Q: What are the two sequences?

A: The target is a bacterial helix-turn-helix domain-containing protein: MFKGDSLKYIRTLHGMSRKELAEKIKVTEQMIWQYEVKNDMPDMKKVYDLSRILHVRTRFFFNEKTEYFYDKKIIQETIAFRSLNQSTSTKLLNKQHM

The starting design is a 71-residue minibinder: QLSEREEQVLLLRRILRELGAPDLVTPDTSSILIRVYPSDSGDPNKFTQEIIAYYEDGSVVVRRFEVEADQ

Folding the sequences together gives this model.
């Protein structure tokens, strides 16, 4: 059923505290703890919100494995983003509105 | 607001940094597959993260990490 340890994993990977995630999906920090530790099932709207914010499919919270695939375009952008060029980083962020 | 692709770039960068594996991404890397599953140790705070890097010359590198989720 709902896999609270999967939620804990992906939240931590994003560098979010329970408090920060709770604020983003408009629940209490205690509710996040219940999801993660007690496997308490969030309502469907909250599951969708978690999926969007944490960049995983909703099935991630119910399946044993999750896979992320990054193609060549993402690889090349990751290399460019890692450079010390501040203008490159700004241009990458500005493209979010295209 | 970031595009979906820009969010993927930031997530990959964070994963590689957290796992100490930025060396897997070079100009010769063709793709990366990351798998996440619960640790075989039985510790609910630990996950196995498997990174499979595919390279242009056809070579494949697989690295596996134990990750502690609650720090």
């Amino acid at each position: 059923m709902f896999k609270g340890d999967s939620l804990k994993y992906i939240r931590t990977l994003h560098g979010m505290s329970r408090k920060e995630l709770a604020e983003k999906i408009k629940v209490t920090e205690q509710m996040i703890w219940q999801y993660e530790v007690k496997n308490d099932m969030p309502d469907m709207k909250k599951v969708y919100d978690l999926s969007r914010i944490l960049h995983v499919r909703t099935r991630f919270f119910f399946n044993e494995k999750t896979e992320y695939f990054y193609d060549k375009k993402i690889i090349q952008e990751t290399i460019a983003f890692r450079s010390l060029n501040q203008s490159t980083s700004t241009k990458l962020l500005n493209k979010q509105h295209m | 607001q970031l595009s979906e692709r820009e969010e993927q770039v930031l997530l990959l960068r964070r994963i590689l940094r957290e796992l100490g594996a930025p060396d897997l991404v070079t100009p010769d890397t063709s793709s990366i597959l990351i798998r996440v599953y619960p640790s075989d140790s039985g510790d609910p705070n630990k996950f196995t993260q498997e990174i499979i890097a595919y390279y242009e010359d056809g070579s494949v590198v697989v690295r596996r990490f134990e990750v502690e989720a609650d720090q």

All structures and effects on binding here come from computation, not measurement.

Q: Where does the binder sit?

A: Its first helix lies against target Ile74, Glu77, Thr78 and Phe81 and reaches Leu13 and His14. Its first strand pairs with the target backbone from Thr66 to Lys72, while its second strand and nearby loops meet target Asp5, Lys8 and Tyr9.

Q: Binder Glu6, in the helix, has no steady contact, and loop residue Glu68 grazes target Thr12. Would Glu6 to Ala with Glu68 to Tyr be worth keeping?

A: Not especially; predicted binding barely changes, so the starting design stays. Neither new residue makes a steady contact, and binder Asp70 loses its salt bridge to target Lys8 at little apparent cost.

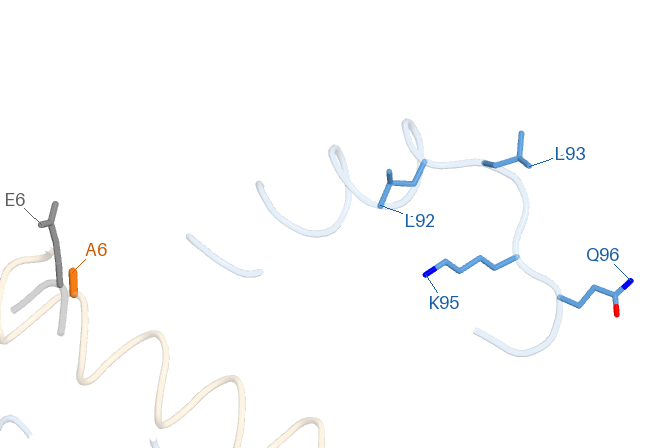
Glu6 to Ala near target Leu92, Leu93, Lys95 and Gln96, with the old side chain gray, the new one orange and target residues blue. Throughout, dashed lines are the polar contacts of just the one model drawn; a bond that most other predictions lack is treated as absent in the text.

Q: In the helix, Arg13 rests on target Phe81; in the first strand, Arg35 forms a salt bridge with target Glu67. Tell me if Arg13 to Val with Arg35 to Tyr compromises binding.

A: It doesn't; predicted binding is far stronger, making this the best design so far. Val13 keeps the Phe81 contact, and Tyr35 lies against target Lys65 and Glu67. Less flexible, uncharged side chains may pack better here, though either substitution could be responsible.

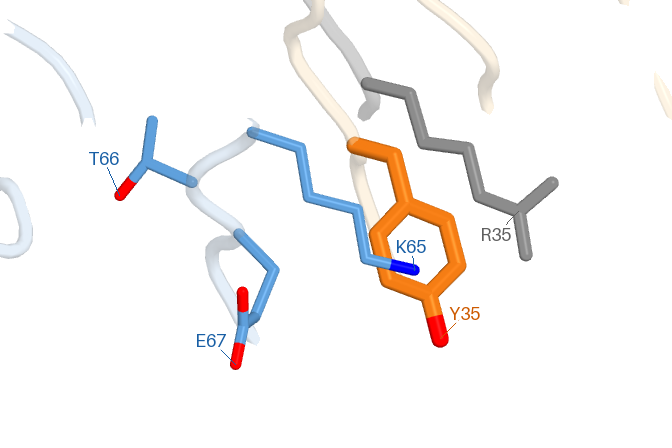
Arg35 to Tyr, with target Lys65, Thr66 and Glu67.

Q: On the strands, Tyr37 touches target Lys65 and Gln49 hydrogen-bonds to target Tyr9. Do Tyr37 to Glu and Gln49 to Ile weaken or strengthen binding?

A: They strengthen it in the prediction, and both carry forward. The same target residues are contacted, without the hydrogen bond. Glutamate may complement the lysine's charge, and isoleucine suits a strand, but their effects cannot be separated.

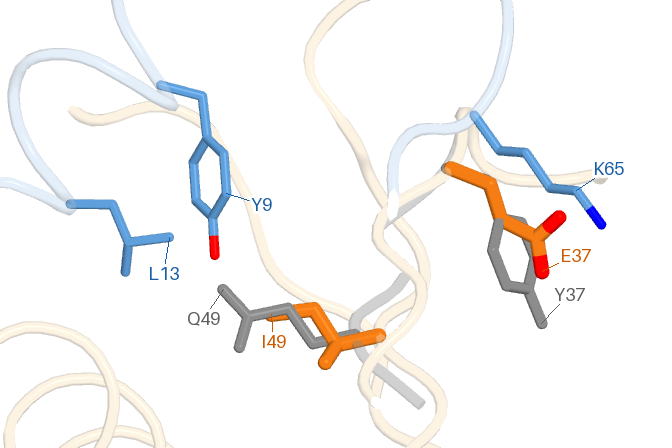
Gln49 to Ile and Tyr37 to Glu, with target Tyr9, Leu13 and Lys65.

Q: Helix residue Glu7 hydrogen-bonds to target His55, and terminal Gln71 makes a backbone hydrogen bond with target Lys8. Are Glu7 to Phe and Gln71 to Asp worth adopting?

A: No, predicted binding declines sharply. Phe7 meets target His14 and His55 but cannot keep the hydrogen bond. Asp71 forms salt bridges with target Arg11 and Arg18, yet approaches the like-charged Glu36. Either drawback could matter.

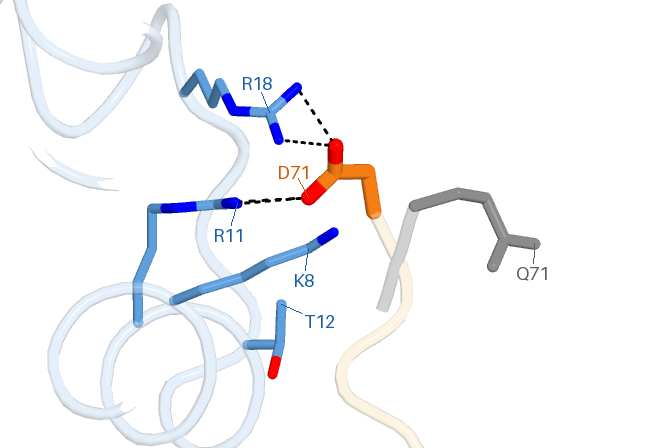
Gln71 to Asp, with the old binder laid onto the new pose and target Lys8, Arg11, Thr12 and Arg18.

Q: Loop residue Pro44 has a backbone hydrogen bond with target Lys3. Does Pro44 to Lys compromise binding?

A: Yes, severely, by the prediction. Lys44 only brushes target Asp5, and both the hydrogen bond and binder Phe47's contact with Lys3 disappear. Proline's rigidity probably holds this loop in shape.

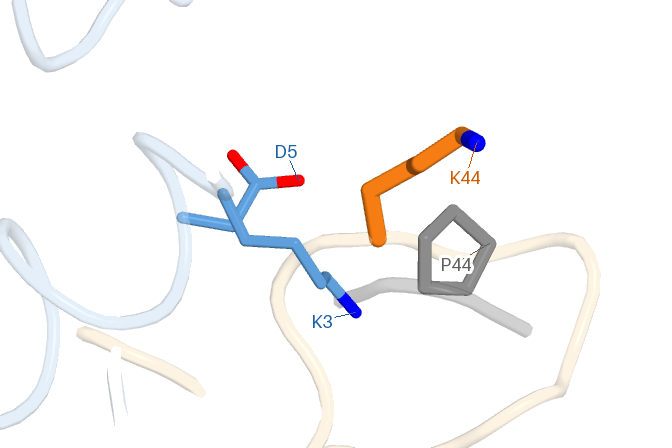
Pro44 to Lys, with target Lys3 and Asp5.

Q: In the first strand, Ser30 pairs with the backbone of target Lys72, and Leu33 lies on target Phe69. Do Ser30 to Leu and Leu33 to Arg weaken or strengthen binding?

A: They are predicted to weaken it. The pairing and the Phe69 contact survive, and Arg33 adds a salt bridge to target Glu67. Binder contacts with target Lys3 vanish, but the cause is unclear.

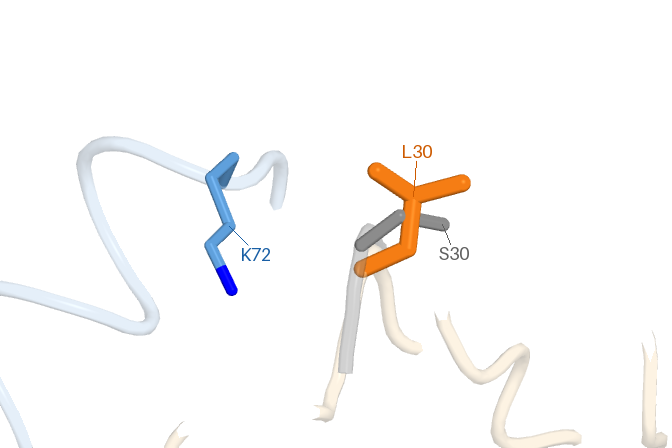
Ser30 to Leu, with target Lys72.

Q: Loop residue Asn45 sits against target Asp5. Would Asn45 to Ser be worth keeping?

A: Yes, predicted binding improves greatly, and this becomes the best design so far. Ser45 hardly touches Asp5, so the contacts don't explain the gain. A smaller side chain may let the loop settle more comfortably.

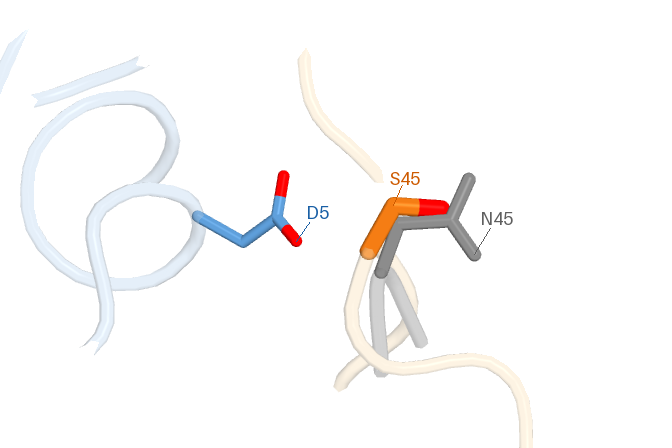
Asn45 to Ser, with target Asp5.

Q: Phe47, on the second strand, nestles among target Asp5, Ser6, Tyr9 and Phe60. Tell me if Phe47 to Tyr compromises binding.

A: Yes, modelled binding is badly compromised. The added hydroxyl hydrogen-bonds to target Ser6 and the backbone of Asp5 and Ser6. Those bonds may not repay the cost of stripping away its water and fitting it into a snug site.

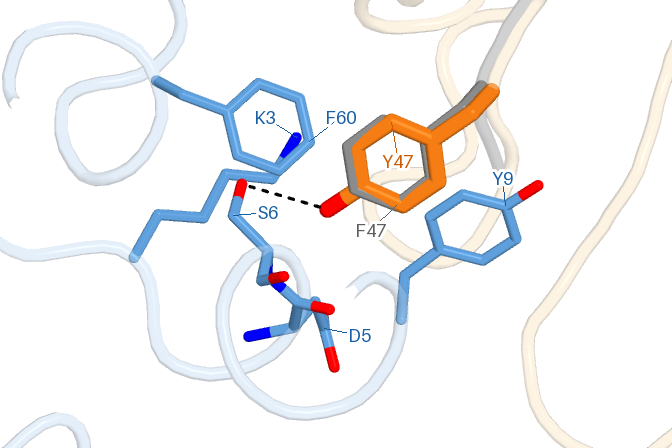
Phe47 to Tyr, with target Lys3, Asp5, Ser6, Tyr9 and Phe60.

Q: Strand residue Glu37 touches target Lys65, and loop residue Asp70 grazes target Lys8. What do Glu37 to Tyr and Asp70 to Ala do to binding?

A: They weaken it in the prediction. Tyr37 still meets Lys65, while Ala70 brushes target Thr12. Both remove negative charge near target lysines, which fits the earlier gain with Glu37 without isolating it.

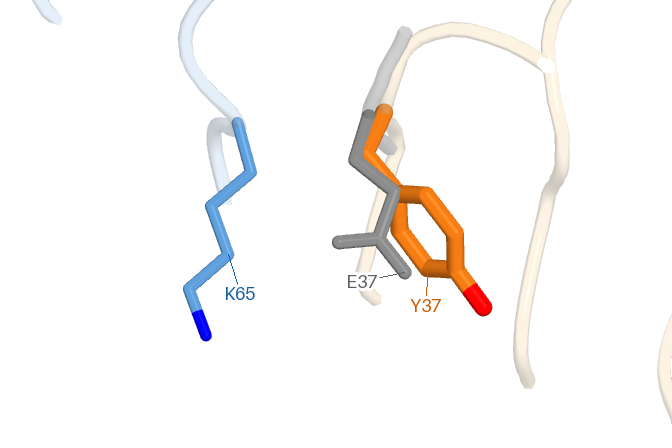
Glu37 to Tyr, with target Lys65.

Q: Arg14, in the helix, leans on target His14. Is Arg14 to Gln worth adopting?

A: Not especially; predicted binding is about the same, and arginine stays. Gln14 touches target Leu13 instead, suggesting that the charge is dispensable.

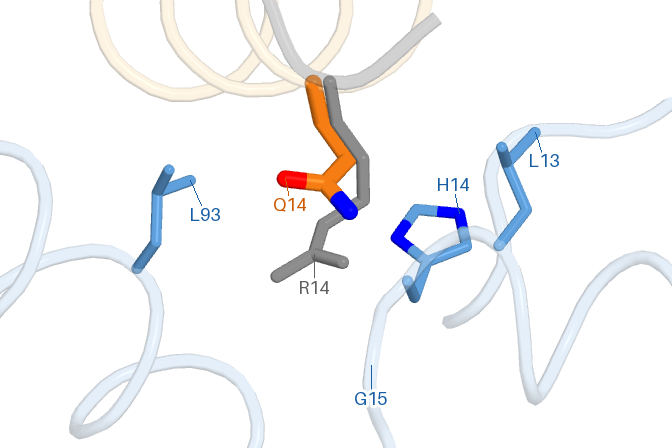
Arg14 to Gln, with target Leu13, His14, Gly15 and Leu93.

Q: Helix residue Val9 fits among target Ile74, Glu77, Thr78 and Phe81. Does Val9 to Ala compromise binding?

A: Yes, the predicted loss is large. Ala9 no longer reaches Ile74, and binder Val13 slips off Phe81. Alanine probably leaves this hollow underfilled.

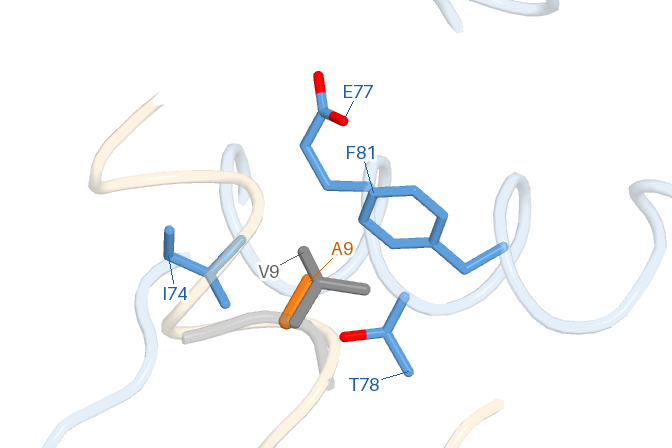
Val9 to Ala, with target Ile74, Glu77, Thr78 and Phe81.

Q: Nearby Leu11 contacts target His14 and Tyr68. Does Leu11 to Met weaken or strengthen binding?

A: It weakens predicted binding greatly. Met11 keeps both contacts and adds target Leu13, but binder Arg14 loses target His14. Leucine's branched shape may fit better than a flexible chain.

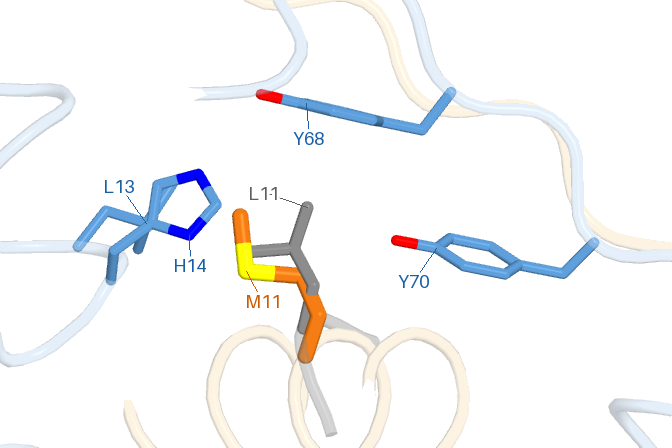
Leu11 to Met, with target Leu13, His14, Tyr68 and Tyr70.

Q: Strand residue Ile49 now only skims target Tyr9, and loop residue Ala69 touches target Lys8 and Tyr9. Would Ile49 to His with Ala69 to Ile be worth keeping?

A: No, computed binding falls steeply. His49 hydrogen-bonds to Tyr9, as glutamine did, and Ile69 keeps alanine's contacts. A polar residue at 49 or extra bulk at 69 may be to blame.

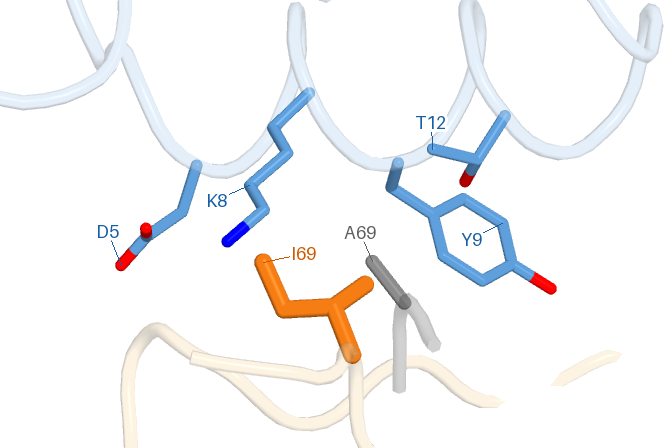
Ala69 to Ile, with target Asp5, Lys8, Tyr9 and Thr12.

Q: Helix residue Leu12 lies against target Tyr70 and Thr78, and loop residue Pro22 has a backbone hydrogen bond with target Arg82. Tell me if Leu12 to Phe with Pro22 to Glu compromises binding.

A: Yes, binding is predicted to suffer. Glu22 keeps the hydrogen bond and Phe12 adds target Ile75, but binder Gln8 and Ile32 lose their packing against Tyr70. The ring may crowd them, or the loop may loosen without proline.

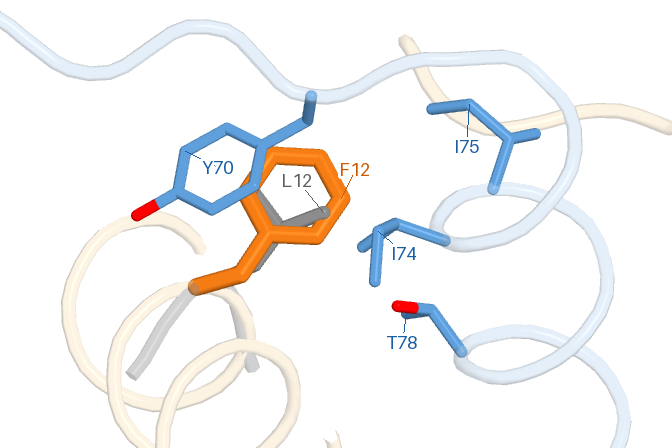
Leu12 to Phe, with target Tyr70, Ile74, Ile75 and Thr78.

Q: Val9 fills its hollow, and strand residue Pro38 touches target Asn63. Do Val9 to Thr and Pro38 to Arg weaken or strengthen binding?

A: They weaken it greatly in the prediction. Thr9 hydrogen-bonds to target Glu77 but loses Ile74, Thr78 and Phe81, while Arg38 hydrogen-bonds to target Ser6. Lost nonpolar packing would echo the alanine variant, though Arg38 may contribute.

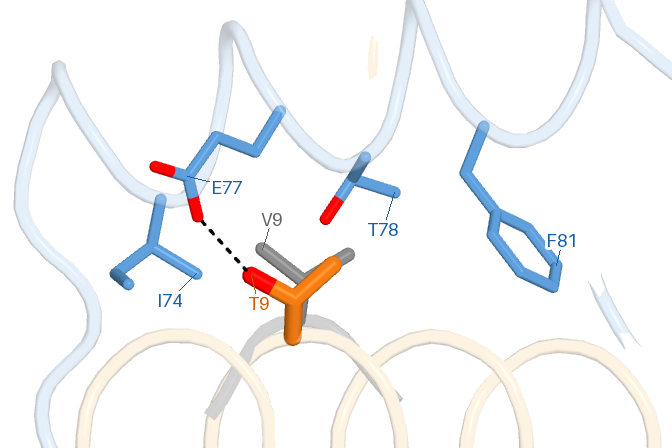
Val9 to Thr, with target Ile74, Glu77, Thr78 and Phe81.

Q: With Val9 in that hollow and Tyr35 against target Lys65 and Glu67, are Val9 to Pro and Tyr35 to Val worth adopting?

A: No, the variant is predicted to be far worse, and its placement is too uncertain to assign contacts. Proline may disrupt the helix, and valine lacks tyrosine's broad surface.

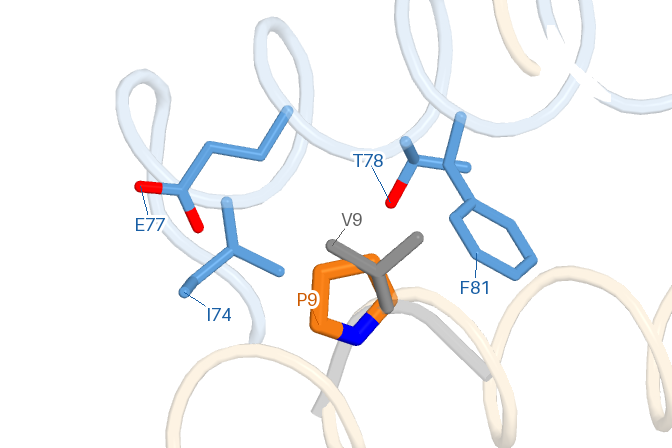
Val9 to Pro, with target Ile74, Glu77, Thr78 and Phe81.

Q: Helix residue Gln8 touches target Tyr70 and Ile74, and Glu68 now grazes target Tyr9. Do Gln8 to Thr and Glu68 to Gln compromise binding?

A: Yes, heavily, according to the model. Both keep their contacts, but binder Pro44, Phe47 and Ala69 lose target Lys3, Phe60 and Lys8, respectively. Threonine's poorer fit in helices could contribute, though the cause is uncertain.

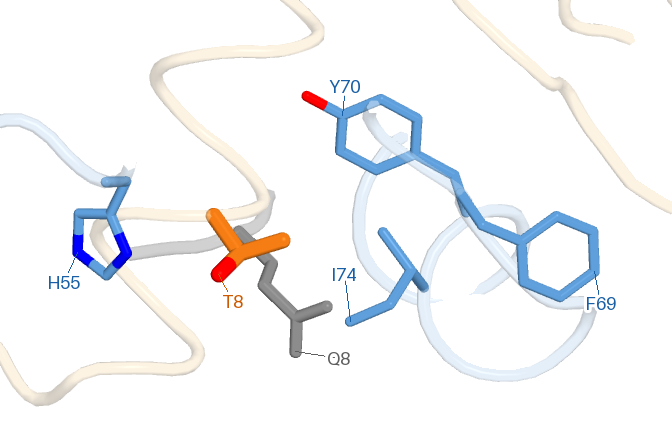
Gln8 to Thr, with target His55, Phe69, Tyr70 and Ile74.

Q: Helix residue Ile15 rests on target Leu13, and Ser30 pairs with target Lys72. Do Ile15 to Asn and Ser30 to Ala weaken or strengthen binding?

A: Predicted binding is far weaker, with no reliable binding arrangement. Asparagine would suit the nonpolar Leu13 poorly, but Ala30 cannot be ruled out.

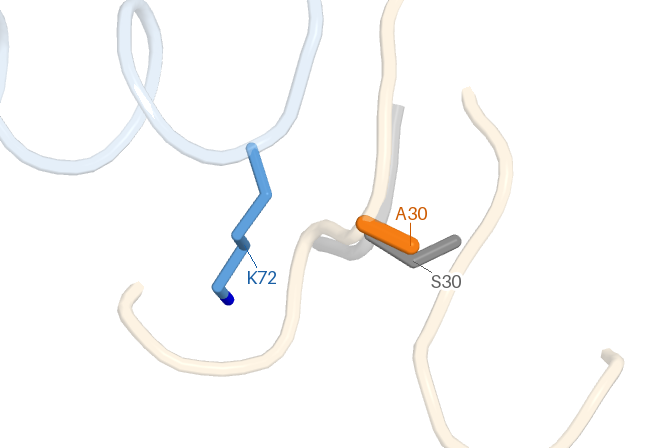
Ser30 to Ala, with target Lys72.

Q: Which design is best overall?

A: The one combining Arg13 to Val, Arg35 to Tyr, Tyr37 to Glu, Asn45 to Ser and Gln49 to Ile. It has a confidently modelled interface and is predicted to bind far better than the start: QLSEREEQVLLLVRILRELGAPDLVTPDTSSILIYVEPSDSGDPSKFTIEIIAYYEDGSVVVRRFEVEADQ

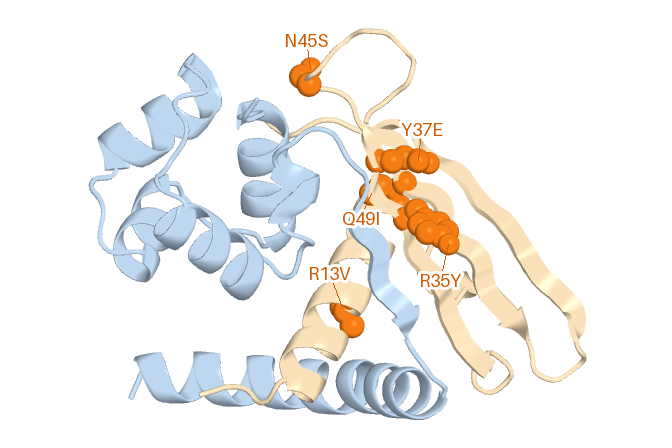
The final complex, with the target pale blue, the binder pale orange and side chains that differ from the start as orange spheres.

Q: What does this target want from a binder?

A: The predictions favor a strand paired along target Thr66 to Lys72, beside a helix with closely fitted nonpolar side chains. Single substitutions most clearly support binder Val9 against target Ile74 and Phe81, Leu11 against target His14 and Tyr68, Phe47 against target Tyr9 and Phe60, and Pro44 and a small Ser45 in the loop.

Paired substitutions suggest, less firmly, nonpolar binder residues at 12, 13, 15 and 49, with tyrosine at 35 and glutamate at 37 beside target Lys65. Binder positions 6 and 14 look tolerant.

The predictions disfavor shrinking Val9, replacing the loop's Pro44, and putting polar groups into snug nonpolar sites, even when they add hydrogen bonds.